# Nanobody design against a FaeA-like family protein

The target is a FaeA-like family protein from Enterobacterales.

Target sequence: MENRKNSTQPSQTDQVFNVISKLCTVQEMQMAPPPESWPSTRDVAEQCDFTIYKARYLLLKLTDSGLVMVTPSPVKNSLRWYK

Starting nanobody, numbered sequentially along the chain: QVQLVETGGGLVQAGGSLRLSCAASGNISRFYSLGWYRQAPGKQRELVAAIYSSGRTVYADSVQGRFTISRDNAKNAVYLQMNSLTPEDTAVYFCNAARVTVTPSARLNEYWGQGTQVTVSS

Predicted structure:
């Protein structure tokens, strides 16, 4: 099956990954900053113009793929995400 | 179902060291995150350290430079080396593992150990 070229429309998963990448500061990749500073699900949802449920789903898919980290339990009453 | 069992807690003098171990009953390579949390009397449970499948680590500010998290996938184990302990480190320490499932819906699944007491005397 041949993929159709879509030169101007990234997938929703790619959109979320780009947003989380922009919300994370550039840092040494050996140690992440404290999770209190990480974007919340709401931060990502607002930037993508997605519902919180959609953003969470896509962020979890990225986490399953190893591209995003998530706090195992809430920090400041929300899961926190980092590239 | 994965079970996590902590060992290595105990009583130690301030300035001392302890090494906590967490043995998992299942394959820990399937978890995106392995970590240590602690809870002191009257306080909320807090993250101490985590190690992710990428190898990246995270530490609470209060322990950075003193504690080191590591993992050994072959032994299905996670470790916390705690140095330069102070009475403020006194707490029950819990091992945590987390994984994601995406079918039929995306879920974050956490697994917790029963905890091991660490007591640091002055």
């Amino acid at each position: 099956m041949e993929n159709r070229k879509n030169s101007t429309q990234p997938s929703q998963t790619d959109q979320v990954f780009n947003v989380i990448s922009k919300l994370c500061t550039v840092q040494e990749m050996q140690m992440a900053p404290p999770p209190e500073s990480w974007p919340s699900t709401r931060d990502v949802a607002e930037q993508c113009d997605f519902t919180i449920y959609k953003a969470r789903y896509l962020l979890l898919k990225l986490t399953d793929s190893g591209l995003v980290m998530v706090t195992p339990s809430p920090v400041k009453n929300s899961l926190r995400w980092y590239k | 179902q994965v079970q996590l069992v902590e060992t290595g807690g105990g009583l130690v003098q301030a300035g001392g060291s302890l090494r906590l171990s967490c043995a998992a009953s299942g394959n820990i390579s399937r978890f995106y995150s392995l970590g240590w949390y602690r809870q002191a009397p009257g306080k909320q449970r807090e993250l101490v350290a985590a190690i992710y499948s990428s190898g990246r680590t995270v530490y609470a500010d209060s322990v950075q430079g003193r504690f080191t998290i590591s993992r050994d996938n072959a032994k299905n184990a996670v470790y916390l080396q705690m140095n330069s302990l102070t009475p403020e480190d006194t707490a029950v320490y819990f091992c945590n593992a987390a994984r994601v499932t995406v079918t039929p819906s995306a879920r974050l699944n956490e697994y917790w150990g029963q905890g091991t007491q660490v007591t640091v005397s002055s």

All structures and binding effects described here were predicted by computation rather than measured in a laboratory.

## CDR1, CDR2 and the base of CDR3

Round 1 combined Y32F in the binder's CDR1 with Y52P in CDR2, and the predicted effect was negative. Both tyrosines had hydrogen-bonded to the backbone of target V70, with Y32 also resting against target T63 and V70, and Y52 against W38 and M69. The variant could not be placed reliably on the target, and neither substitution could be blamed individually.

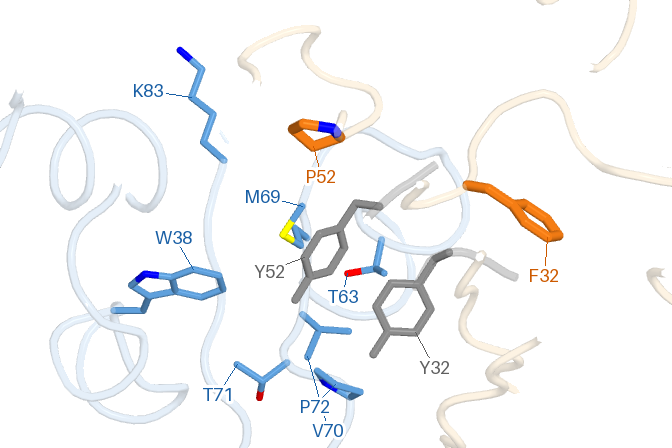
Y32F and Y52P near target W38, T63, M69 and V70, with old side chains gray, new ones orange and target residues blue. Here and below, any dashes link polar atoms that lie close in one sampled model; a bond that most other predictions lack is treated as absent in the text.

In round 2, Y32N had a neutral predicted effect. The asparagine gave up the tyrosine's contacts but hydrogen-bonded to the backbone of target T63, which may have compensated. The starting design remained the baseline.

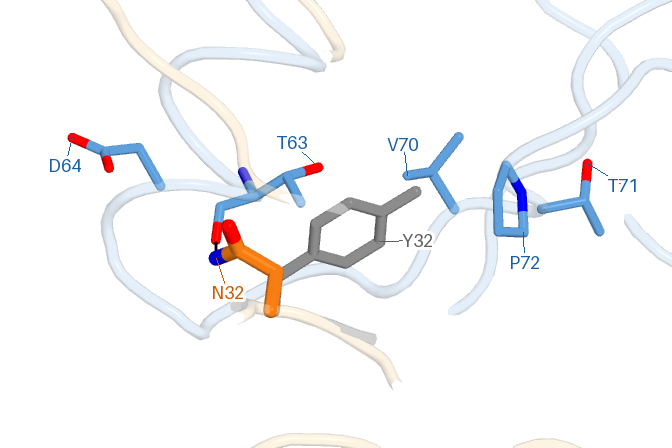
Y32N beside target T63 and V70.

Round 3 tried N96D in CDR3, also with a neutral predicted effect. Asparagine had grazed target P72, and aspartate grazed both P72 and S73. Elsewhere, the framework gained contacts with target S73 and V75, while CDR2 lost hydrogen bonds to M29 and A32 and binder V100 left target L60. These shifts apparently balanced out.

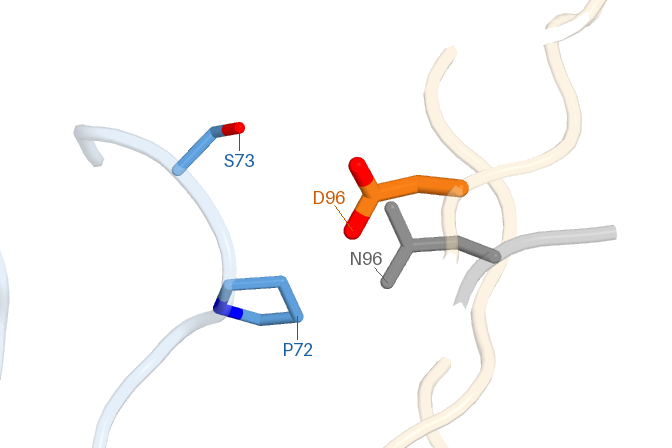
N96D near target P72 and S73.

For Y52S in round 4, the predicted effect was negative, and the binding geometry became uncertain. Serine keeps a hydroxyl but is probably too short to cover target W38 and M69 or reach the V70 backbone as tyrosine did.

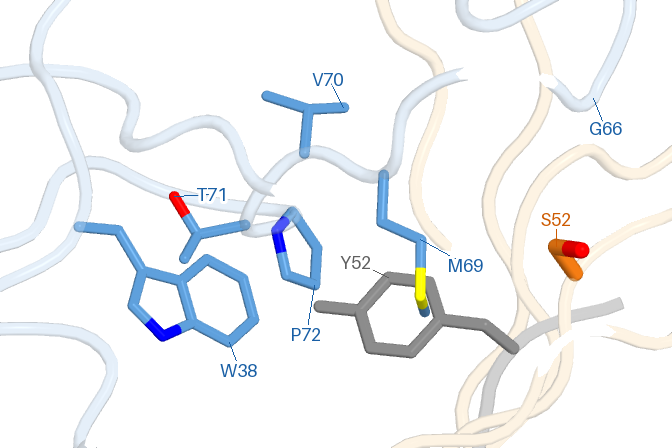
Y52S with target W38, M69 and V70.

## CDR3 and CDR2 around target L60 and M69

Round 5 introduced V100K in CDR3, with a negative predicted effect. Valine had nestled against target L60, T63 and D64, whereas the lysine variant had no dependable placement. Although D64 offered an opposite charge, the site may have been too snug for a long, charged side chain.

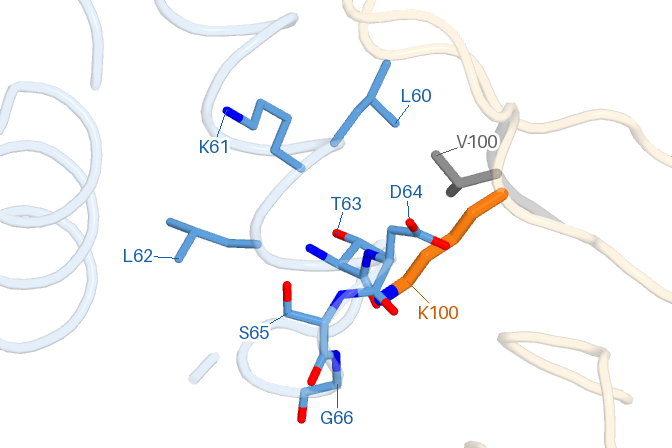
V100K laid onto the baseline's pose, near target L60, T63 and D64.

The predicted effect of Y52L in round 6 was negative, leaving no trustworthy model of the complex. Leucine is hydrophobic but lacks both the flat ring that met target W38 and M69 and the hydroxyl for bonding to V70. Together with the serine result, this suggested that neither greasiness nor a hydroxyl was enough alone.

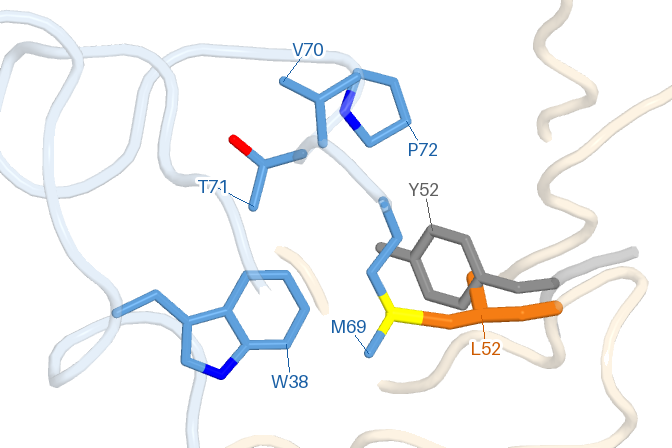
Y52L with target W38, M69 and V70.

## Around target D64 and M31

Round 7 paired Y32R with Y59L in CDR2, and the net predicted effect was neutral. Arginine exchanged the tyrosine's contacts for a hydrogen bond to the backbone of target D64, while leucine kept the contact with target M31. Binder Q64 lost touch with target M31, as did binder E110 with P72. Opposing effects could have been hidden within the pair.

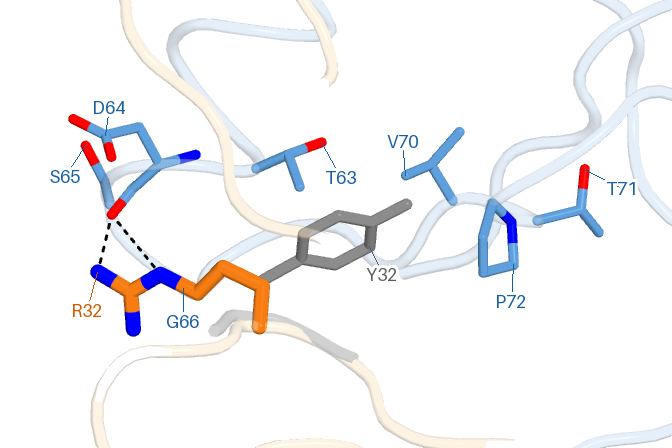
Y32R near target T63, D64 and V70.

T57V, the CDR2 substitution in round 8, was neutral in its predicted effect. Valine retained the main-chain hydrogen bond to target A32, added one to Q30 and leaned against M31. Backbone pairing does not require threonine's hydroxyl, which may explain why the similarly shaped valine was tolerated.

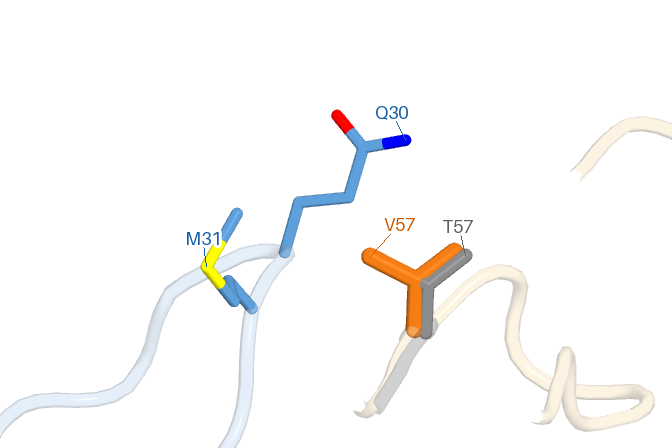
T57V beside target Q30 and M31.

## CDR3 along the target's Y57–D64 helix

Round 9 tested V100W, and its predicted effect was negative. No reliable binding arrangement emerged, plausibly because tryptophan overfilled the space valine had occupied by target L60, T63 and D64. Lysine and tryptophan differ greatly in chemistry, so size was the simplest shared explanation.

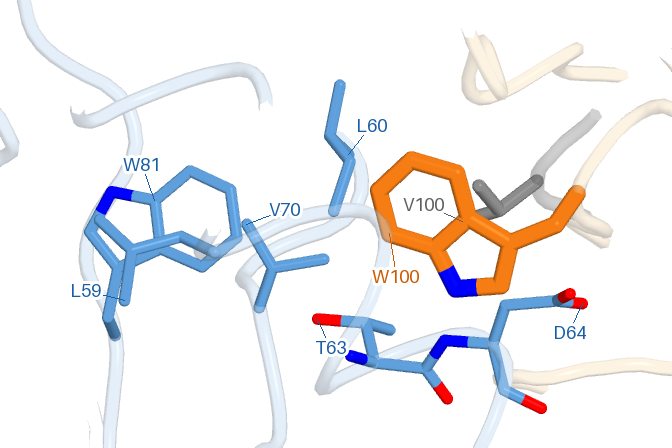
V100W laid onto the baseline's pose, near target L60, T63 and D64.

A negative predicted effect followed V102K in round 10. Valine had lain against target K61 and D64, but the variant's position on the target was uncertain. A positive charge beside K61 may have cost more than any attraction to D64 returned.

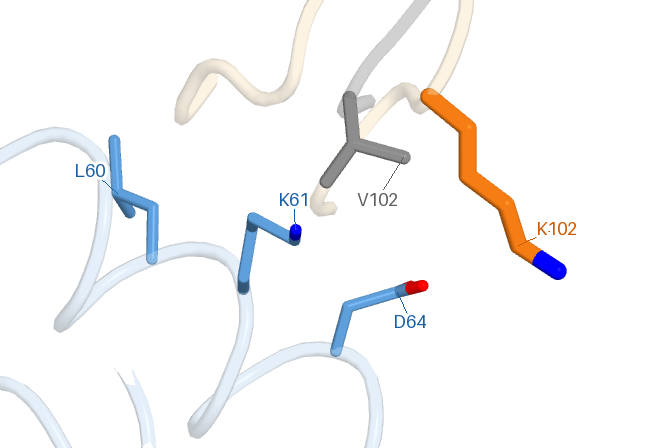
V102K near target L60, K61 and D64.

With A106R in round 11, the predicted effect was negative too. Alanine had sat against target Y57 and L60, where a long, charged arginine probably had little room. The complex could not be modelled with confidence, and the baseline was still the starting design.

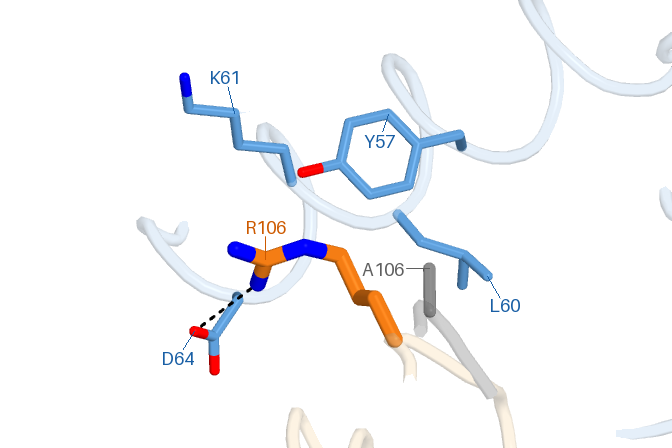
A106R near target Y57 and L60.

Round 12 combined Y59E with V102L, giving a strongly positive predicted effect. Glutamate touched target M31 as tyrosine had, and leucine met target K61 and D64 as valine had. Leucine might have filled its site more fully without adding charge, but the unchanged partners did not explain the gain, and neither substitution was tested alone. Both entered the new baseline.

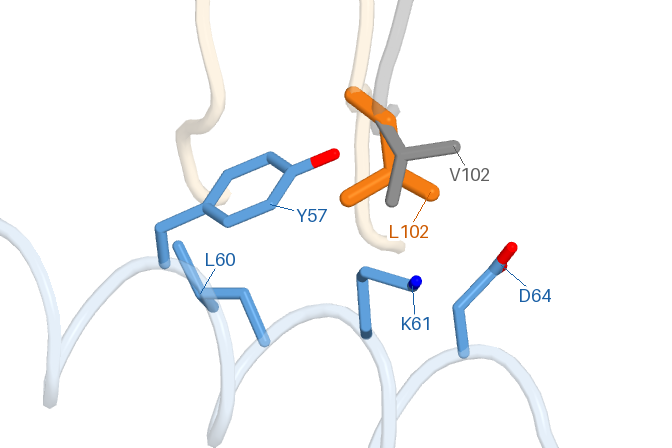
V102L with target Y57, L60, K61 and D64.

## Around target P72

In round 13, S33H in CDR1 had a positive predicted effect and was carried forward. Serine had only brushed target P72, whereas histidine settled against it, although binder A98 lost its own contact there. Aromatic rings often stack well on proline, a plausible source of the gain.

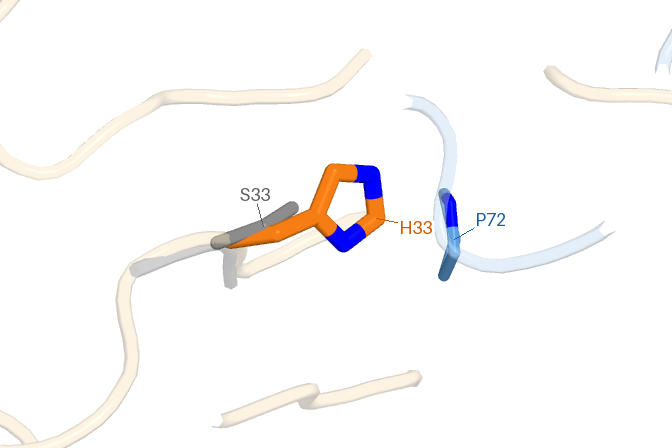
S33H beside target P72.

Round 14 changed that residue again with H33L, and the predicted effect was negative. Leucine still touched target P72, so contact alone did not account for the difference. Histidine's flat, polar ring may have suited the site better than a branched hydrocarbon, and it stayed in the baseline.

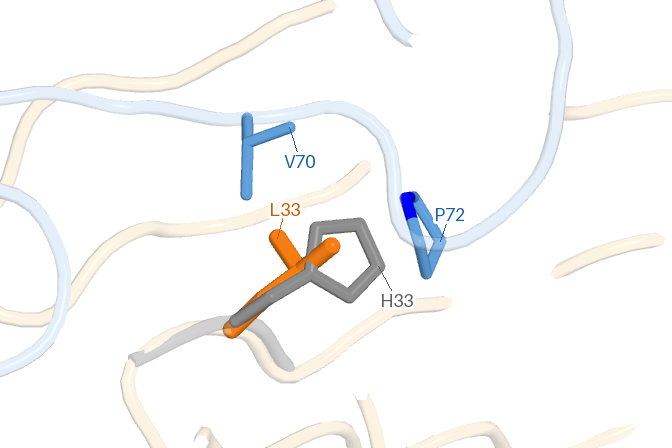
H33L near target V70 and P72.

The predicted effect was positive for L108I, the CDR3 substitution in round 15. Isoleucine met the same hydrophobic patch as leucine had in the baseline: target L60, V70, P72 and L79. Binder A98 regained target P72, and L102 registered a contact with target K61, suggesting that the different branching subtly reseated the loop. I108 joined the baseline.

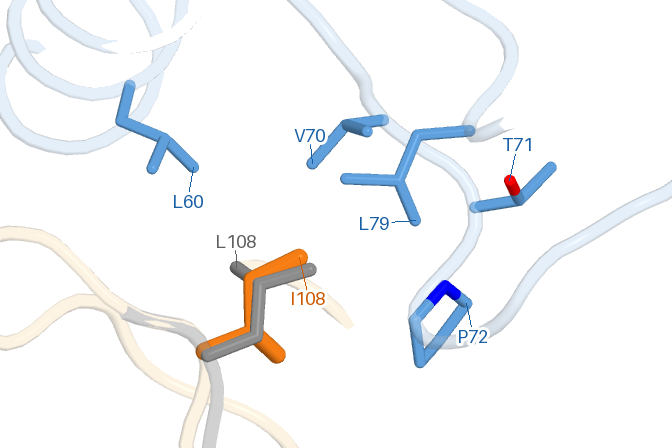
L108I with target L60, V70, P72 and L79.

Round 16 tried A98R in CDR3, with a strongly negative predicted effect. Arginine kept alanine's contact with target P72 and added a hydrogen bond to its backbone. However, binder Y32 lost its hydrogen bond to target V70, H33 came away from P72, and Y52 from W38. The bulky residue seemed to gain its bond by displacing its neighbors, and it was not kept.

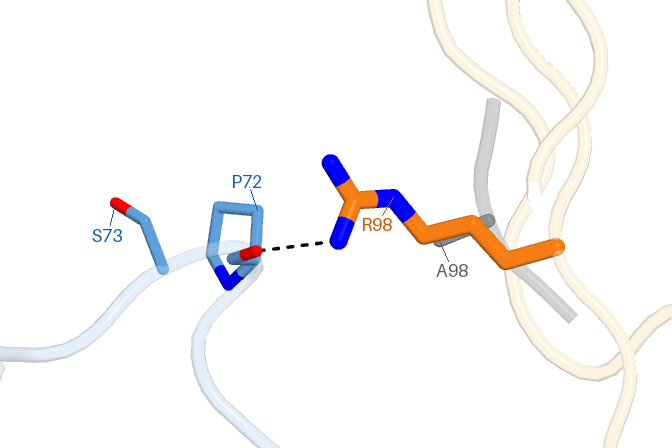
A98R near target P72 and S73.

## What this target wants from a binder

The best design was the baseline from round 15, carrying S33H, Y59E, V102L and L108I. Its interface was modelled with confidence, and its predicted binding was far better than that of the starting design.

Final sequence: QVQLVETGGGLVQAGGSLRLSCAASGNISRFYHLGWYRQAPGKQRELVAAIYSSGRTVEADSVQGRFTISRDNAKNAVYLQMNSLTPEDTAVYFCNAARVTLTPSARINEYWGQGTQVTVSS

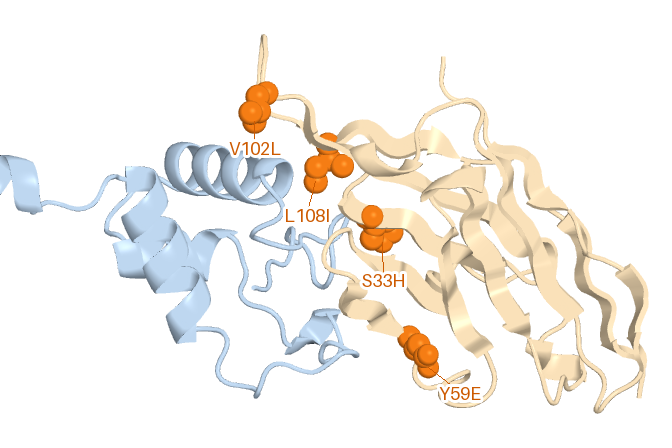
The final complex, with the target pale blue, the binder pale orange and side chains that differ from the start as orange spheres.

The predictions favored compact, nonpolar CDR3 residues along the target's Y57–D64 helix: valine at binder position 100, alanine at 106, and leucine at 102, though that leucine was only tested together with E59. Around target P72, they favored histidine at binder position 33, a small alanine at 98, and isoleucine at 108, which also reached target L60, V70 and L79.

In CDR2, the predictions favored keeping Y52, with its ring against target W38 and M69 and its hydrogen bond to the V70 backbone. Binder R56 and V58 also contributed contacts but were never varied. Binder positions 32, 57, 59 and 96 were more tolerant of the substitutions tried.

The predictions argued against replacing Y52 and against long, positively charged or bulky side chains at binder positions 98, 100 and 106, as well as lysine at 102. Overall, they favored a close fit that preserved neighboring contacts over simply adding hydrogen bonds.